The starting design was a 78-residue minibinder modelled against a nuclear transport factor 2 family protein from Bacteroidota. Each rise or fall in binding below, like each structure, came from computation and went unchecked by experiment.

Target sequence: MKKDIPQHKVEDLAIAIIPREKGDTPEAEDLWDTYIINLRDAPIKNVLINSRGYGEINGEKMKTTILRHYFEEIGPLHIAKIEPIQTKLFQITNEYWVSFSFDGYMYDKKYVFVRGSISEENFTTIPFINKKGVMIR

Starting binder: SAASRFSLRLLAEGDDPAGPRLSLSPATVREIAEALRRRIRSSAGGERERRREVAREPRRVGLDPENQRLFLEVLLAN

Structure prediction before any mutation:
């Protein structure tokens, strides 16, 4: 019994931002979607997500609303949609603070998409969905 | 759920940055607080770090006042 101290780092959980299919929403504001990805071969429970944006546009400080999401469970090796994101927010920092319980312990990690990082030059293949996007794990 | 309809919006001057509170059951709140308490107890952090974590979690998740009280009672129990 050598596991009385839970691991501090969260390594099997990712946040991804994925462009929408062409022609889905002809709105003036382009929308992408944000996802949470359980890369662990076991479920996580009581997943809490706090999202917000902050930074500067044209020399003026900007902040967004704060959105909150709860998933009772995210299954093993599974991707779940969090919320849409307006592409005009890619000019500021977008932060996702996630907590979850696993094996009776609460873990948390902050995922920071710094301004300008959500772009095609940073695309990678996103697990469990046949699409590309920007991912932090 | 209507999951994809809401996105972050830029705030105008004077707008409240706080978003909607989560409506979690007391049973869920208790389970979360117990999991956090176990994490704090197994950590090498000091009393100041423990207090910081306690203050941060209910506000971050946006619990209503009744559930914030429950959360703290469970978290600080012996």
């Amino acid at each position: 019994m050598k596991k009385d101290i839970p691991q501090h780092k969260v390594e099997d959980l990712a946040i991804a931002i994925i462009p929408r299919e062409k022609g889905d929403t002809p709105e003036a504001e382009d929308l992408w979607d944000t996802y949470i990805i359980n890369l662990r071969d076991a479920p996580i429970k009581n997943v809490l997500i706090n999202s917000r944006g902050y930074g500067e546009i044209n020399g003026e400080k900007m902040k967004t609303t704060i959105l909150r999401h709860y998933f009772e469970e995210i299954g093993p090796l599974h991707i779940a949609k969090i919320e849409p994101i307006q592409t005009k927010l890619f000019q500021i920092t977008n932060e996702y603070w996630v907590s979850f319980s696993f094996d009776g312990y609460m873990y948390d990690k902050k995922y920071v998409f710094v301004r300008g990082s959500i772009s095609e030059e940073n695309f990678t293949t996103i697990p469990f969905i046949n699409k590309k996007g920007v991912m932090i794990r | 759920s209507a999951a994809s309809r809401f996105s972050l919006r830029l705030l105008a001057e004077g707008d409240d940055p706080a978003g909607p509170r989560l409506s979690l059951s007391p049973a869920t709140v208790r389970e979360i607080a117990e999991a956090l308490r176990r994490r704090i107890r197994s950590s090498a952090g000091g009393e100041r770090e423990r207090r910081r974590e306690v203050a941060r979690e209910p506000r971050r998740v946006g619990l209503d006042p009744e559930n914030q009280r429950l959360f703290l009672e469970v978290l600080l129990a012996n």

The binder's long loop ran along target residues 63–70, making backbone hydrogen bonds, with binder Leu8 nestled against target Ser51, Arg52 and Leu67. Its second helix lay across target Tyr105 and Met106, and its third faced target Asn50, Trp97 and Ser99. Each round made swaps in the baseline, the best binder up to that point.

## Round 1: Pro20 and Ser42

The swaps were p.Pro20Lys and p.Ser42Val. The proline's backbone had hydrogen-bonded to target Arg68, and the serine had rested on target Pro6. Predicted binding was much weaker, with no reliable pose. Lysine may have loosened the loop or repelled Arg68, but neither swap was isolated.

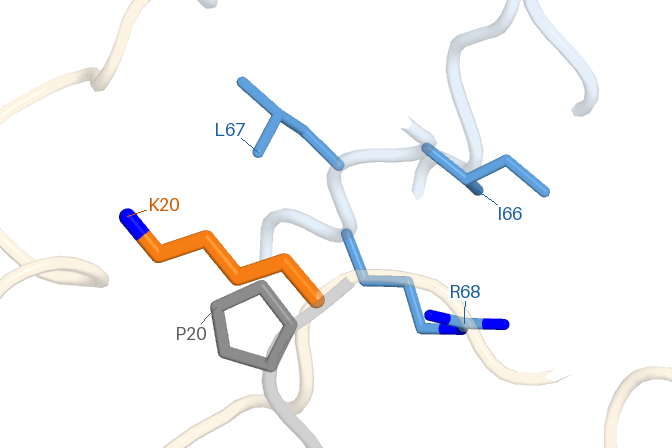
The p.Pro20Lys swap is shown near target Ile66, Leu67 and Arg68, with the old side chain gray, the new orange and the target blue. Throughout, dashed lines are the polar contacts of just the one model drawn; a bond that most other predictions lack is treated as absent in the text.

## Round 2: Arg9, Ser42 and Glu57

This round combined p.Arg9Trp, p.Ser42Gly and p.Glu57Asp. The old residues had, respectively, paired backbones with target Thr65, touched target Pro6 and hydrogen-bonded to target Ser99. The set was predicted to be severely damaging. No dependable pose remained to show why.

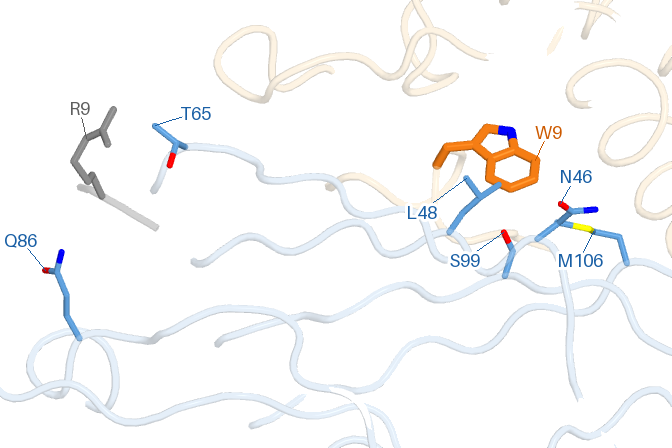
Overlaid on the earlier pose, p.Arg9Trp appears with target residues including Thr65 and Gln86.

## Round 3: Gly62

Alone, p.Gly62Leu replaced a loop glycine that had grazed target Arg68. Predicted binding weakened sharply, and the binder could not be placed with confidence. The position may need glycine's small size or backbone freedom.

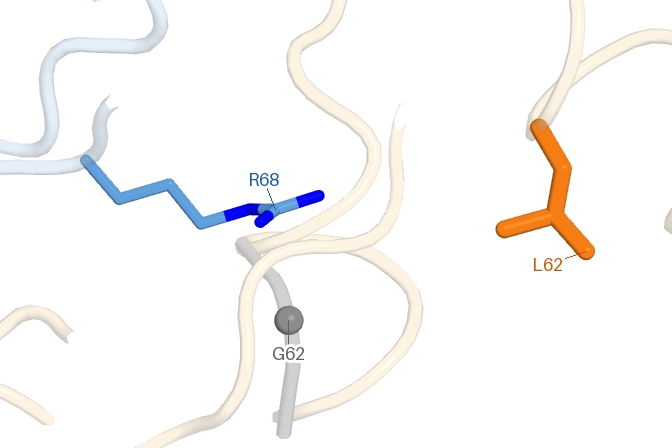
Target Arg68 is drawn with p.Gly62Leu, overlaid on the earlier pose.

## Round 4: Ser7 and Glu57

Next came p.Ser7Gly and p.Glu57Met. The serine had touched target Pro84 and hydrogen-bonded to Gln86, while the glutamate had bonded to target Ser99. Predicted binding was stronger, and this became the baseline. Gly7 only brushed the target, Met57 packed against target Met106, and binder Arg39 gained a salt bridge to target Asp108. Removing an acid near Asp108 plausibly helped, though the glycine may have contributed.

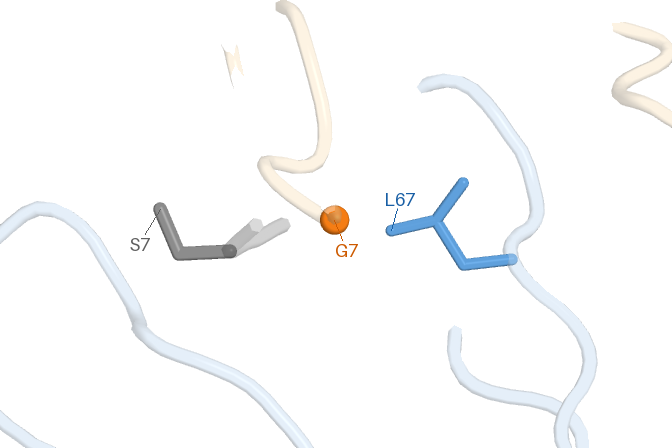
Target Leu67 accompanies p.Ser7Gly, with the old binder laid onto the new pose.

## Round 5: Pro17, Pro20 and Leu24

Here p.Pro17Val, p.Pro20Asn and p.Leu24Trp altered the long loop. The prolines had made backbone bonds to target Ile66 and Arg68 in the starting design, and the leucine had leaned on target Tyr70. The trio was predicted to be highly damaging and gave no credible pose. Lost proline rigidity or tryptophan's bulk could have been responsible.

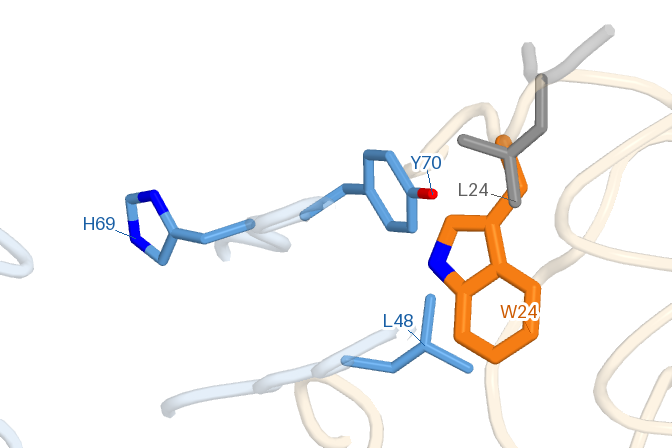
Overlaid on the earlier pose, p.Leu24Trp is shown with target Leu48, His69 and Tyr70.

## Round 6: Gly7

With p.Gly7Leu, a side chain returned where glycine had skimmed target Leu67, Glu83 and Pro84. Predicted binding was far weaker. Leucine found no lasting contact, the pose moved, and the bridge to target Asp108 disappeared, suggesting that this position needed to stay small.

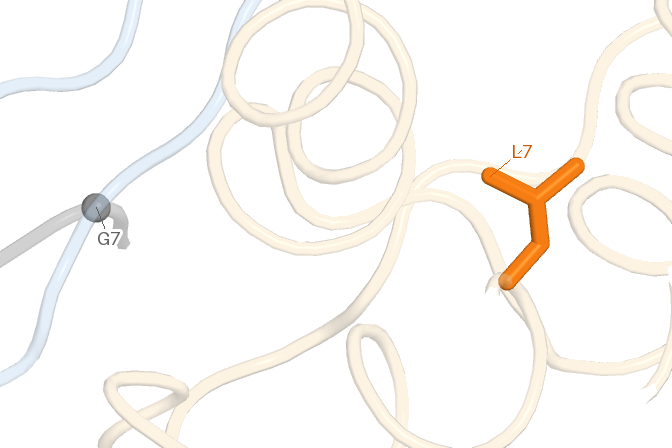
The p.Gly7Leu swap is shown with the old binder laid onto the new pose and no target residue close enough to draw.

## Round 7: Leu10, Arg39 and Arg56

The swaps were p.Leu10Asn, p.Arg39Tyr and p.Arg56Phe. Leu10 had paired backbones with target Thr65, Arg39 had engaged target Tyr105, Met106 and Asp108, and Arg56 had lacked a steady partner. Together they were predicted to be very damaging. Asn10 kept the pairing and Phe56 stayed uninvolved, but Tyr39 reached only target Ile5, and binder Ala35 lost its backbone bond to target Met106. Loosening of the second helix was a likely cause.

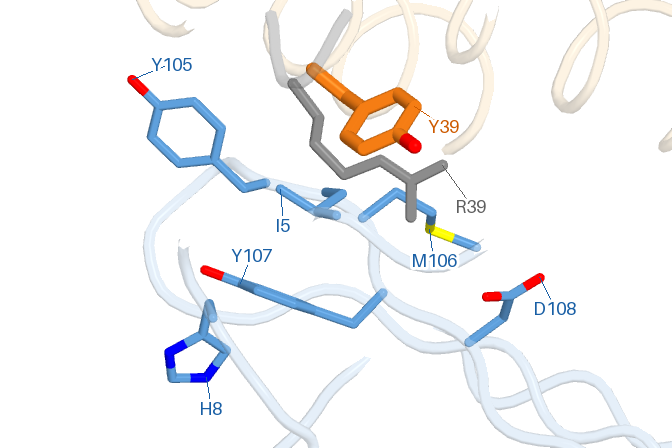
Target Ile5, Tyr105, Met106 and Asp108 are among the residues around p.Arg39Tyr.

## Round 8: Ala12

The swap p.Ala12Gly trimmed a residue whose backbone had bonded to target Lys63. It was predicted to be tolerated, and the baseline stayed. That bond and the Asp108 salt bridge both lapsed, so neither seemed essential.

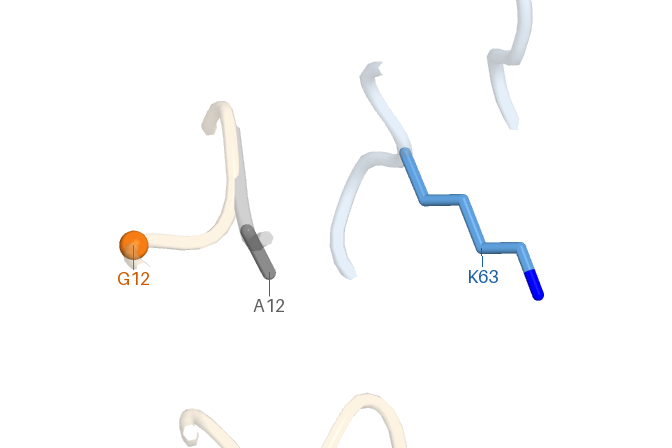
Target Lys63 is drawn beside p.Ala12Gly.

## Round 9: Arg9 and Arg60

This round paired p.Arg9Met with p.Arg60Asp. In the baseline, Arg9 had reached target Ser51, Glu83, Asn94 and their neighbors, while Arg60 had contacted target Asn50, Trp97 and Ser99. Predicted binding was essentially unchanged, and neither swap was kept. Met9 paired backbones with target Thr65, and Asp60 retained the backbone bond to Asn50 and the packing on Trp97. Both arginine side chains therefore looked dispensable.

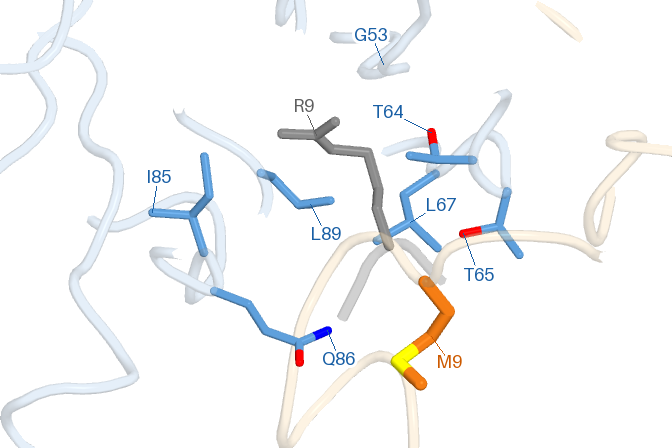
The p.Arg9Met swap is shown with target residues including Thr65, Leu67 and Leu89.

## Round 10: Leu10, Glu13 and Ile32

Three swaps came together: p.Leu10Phe, p.Glu13Asp and p.Ile32Phe. Leu10 had backbone-bonded to target Thr65, Glu13 had no steady contact, and Ile32 had sat on target Asn46, Leu48 and Met106. Predicted binding fell steeply. Phe10 added packing on Thr65, Asp13 remained free, and Phe32 traded Asn46 for target Ser99 and Phe100. The contacts did not explain the drop, though crowding was possible.

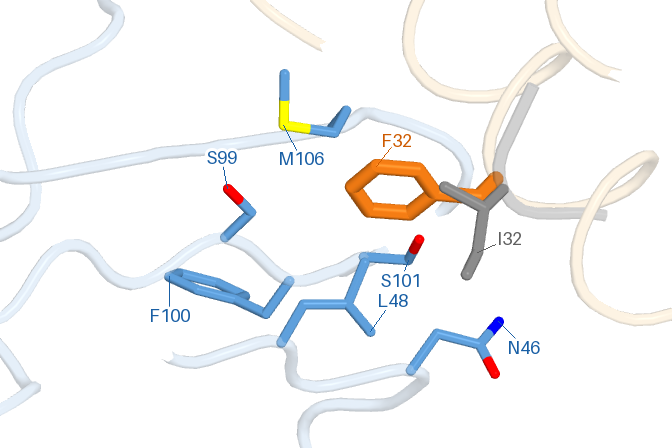
Target Leu48, Ser99, Phe100 and Met106 are among the residues around p.Ile32Phe.

## Round 11: Ser42

The single swap p.Ser42Tyr enlarged a residue lying lightly against target Ile5 and Tyr105. It was predicted to be damaging. The ring packed on Ile5, but binder Ala35 and Met57 lost contacts with target Met106, perhaps because the helix was nudged aside.

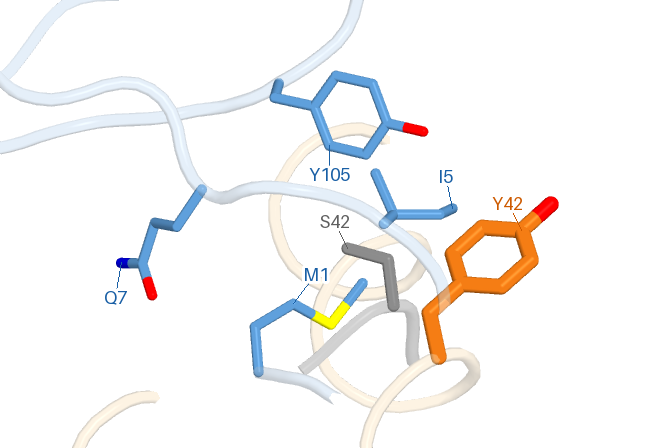
Target Met1, Ile5, Gln7 and Tyr105 surround p.Ser42Tyr.

## Round 12: Phe6

In p.Phe6Tyr, a hydroxyl was added to a ring that had scarcely met target Pro84. The swap was predicted to be advantageous and entered the baseline. Tyr6 packed against target Leu31 and Gln86. A polar-tipped ring may have suited this mixed surface, although no hydrogen bond from it appeared.

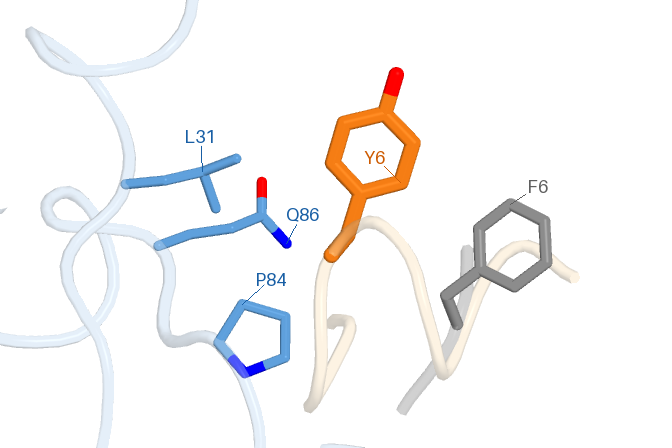
Target Leu31, Pro84 and Gln86 are drawn with p.Phe6Tyr, the old binder laid onto the new pose.

## Round 13: Leu24 and Arg50

Here p.Leu24Phe replaced the leucine on target Tyr70, and p.Arg50Trp replaced an arginine without a steady partner. Predicted binding was much weaker, with no trustworthy pose. As in round 5, an aromatic at position 24 may have fitted poorly, but it was never tried alone.

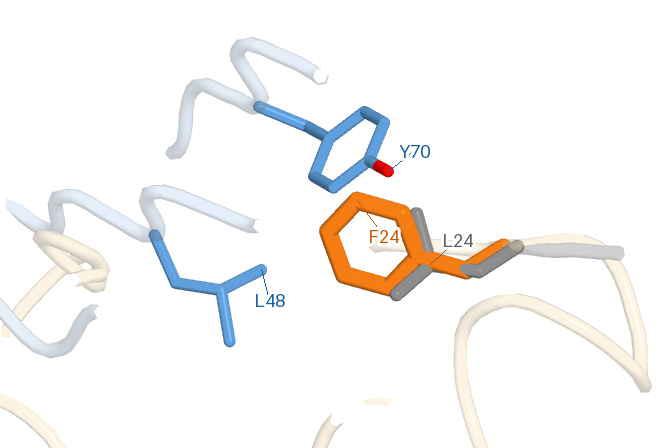
Overlaid on the earlier pose, p.Leu24Phe appears with target Leu48 and Tyr70.

## Round 14: Ala18, Met57 and Arg60

The swaps were p.Ala18Glu, p.Met57Phe and p.Arg60Gln. Ala18 had backbone-bonded to target Arg68, Met57 had touched target Met106, and Arg60 had engaged target Asn50, Trp97, Ser99 and Asp108. Predicted binding grew stronger, and all three were carried forward. Glu18 added a salt bridge to Arg68, Phe57 spread over Trp97, Ser99, Met106 and Asp108, and Gln60 kept Asn50 and Trp97. Charge pairing and broader packing could both have helped.

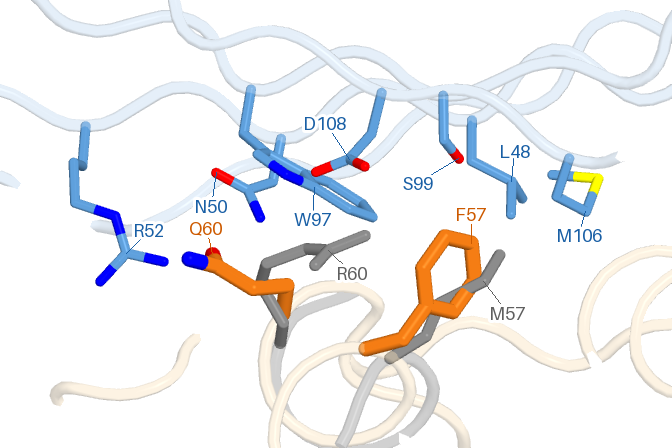
The p.Arg60Gln and p.Met57Phe swaps are shown with target residues including Asn50, Trp97 and Met106.

## Round 15: Leu11

The swap p.Leu11His changed a residue that had packed along target Lys63, Thr64 and Thr65 and paired backbones with Lys63. Predicted binding was weaker. Histidine held no steady contact, and binder Ala3 and Tyr6 also lost their packing, suggesting that leucine had helped anchor the whole segment.

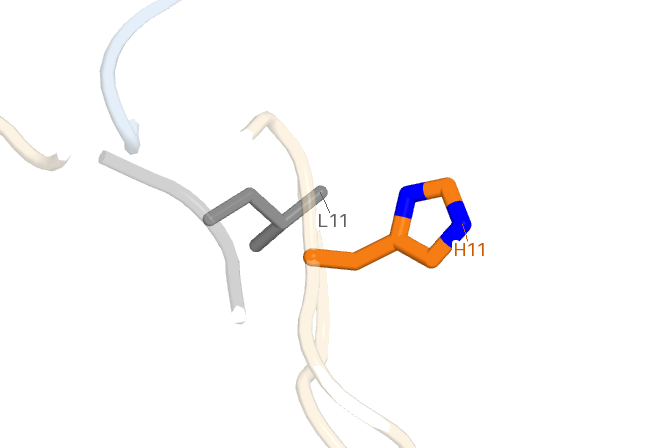
The p.Leu11His swap is shown with the old binder laid onto the new pose and no target residue near enough to draw.

## Round 16: Tyr6, Arg21 and Phe57

This round made p.Tyr6Phe, p.Arg21Pro and p.Phe57Glu. Tyr6 had rested on target Leu31 and Gln86, Arg21 had sat near the like-charged target Arg68, and Phe57 had covered the patch around target Trp97. The combination was predicted to be strongly damaging. The pose shifted, Phe6 and Pro21 had no lasting contacts, and Glu57 merely grazed target Ser99. Lost aromatic packing probably outweighed any relief of repulsion.

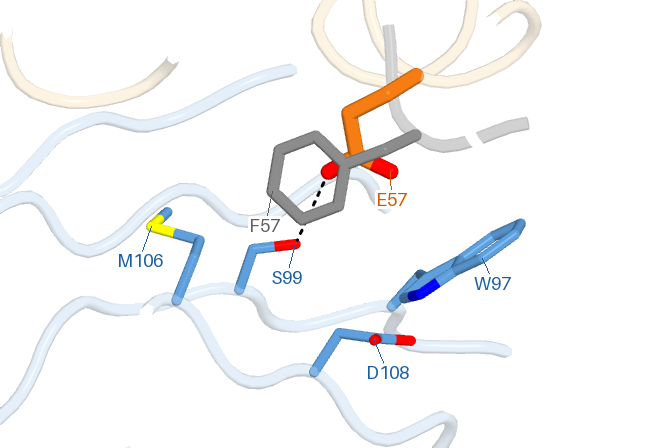
Target Trp97, Ser99, Met106 and Asp108 are drawn around p.Phe57Glu.

## Round 17: Gln60 and Gly62

The swaps p.Gln60Arg and p.Gly62Ala replaced a glutamine on target Asn50 and Trp97 and a glycine just touching target Arg68. Predicted binding weakened. Arg60 bridged to target Asp108 and Ala62 packed on Arg68, but binder Phe57 lost target Trp97. Either larger side chain might have unsettled the third helix.

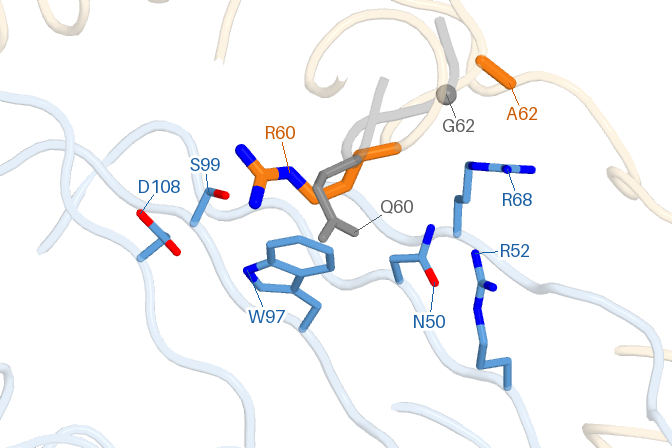
The p.Gln60Arg and p.Gly62Ala swaps appear with target residues including Arg68, Trp97 and Asp108.

## The final design

The round 14 binder was the best overall, with a confidently modelled interface and far stronger predicted binding than the start. It carried p.Phe6Tyr, p.Ser7Gly, p.Ala18Glu, p.Glu57Phe and p.Arg60Gln.

Final binder: SAASRYGLRLLAEGDDPEGPRLSLSPATVREIAEALRRRIRSSAGGERERRREVARFPRQVGLDPENQRLFLEVLLAN

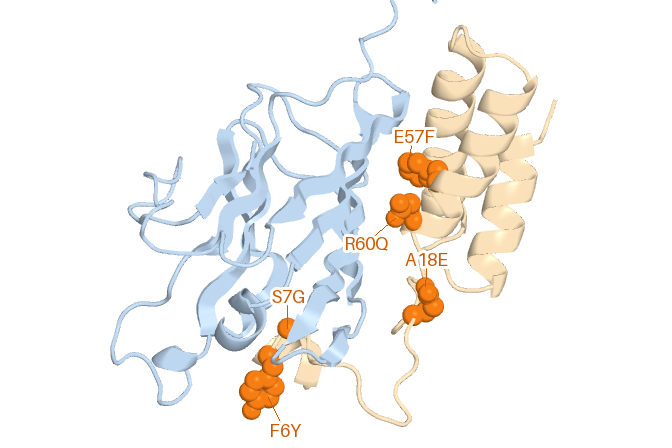
The final complex shows the target in pale blue and the binder in pale orange, with changed side chains as orange spheres.

The predictions favored a loop running along target residues 63–68, with leucines at binder positions 8 and 11, Tyr6 against target Leu31 and Gln86, and an acid at 18 facing target Arg68. They also favored a hydrophobic, preferably aromatic, residue at binder position 57 over target Trp97 and Met106, with Ile32, Ala35 and Arg39 holding the second helix against Met106. Binder positions 9, 12 and 60 allowed some variation.

The clearest things to avoid were bulk at binder positions 7, 42 and 62 and histidine at 11. Acids at 57, aromatics at 24 and replacing Pro20 also looked unfavorable, though those were only tried alongside other swaps. Extra contacts often accompanied weaker predicted binding when existing ones were lost.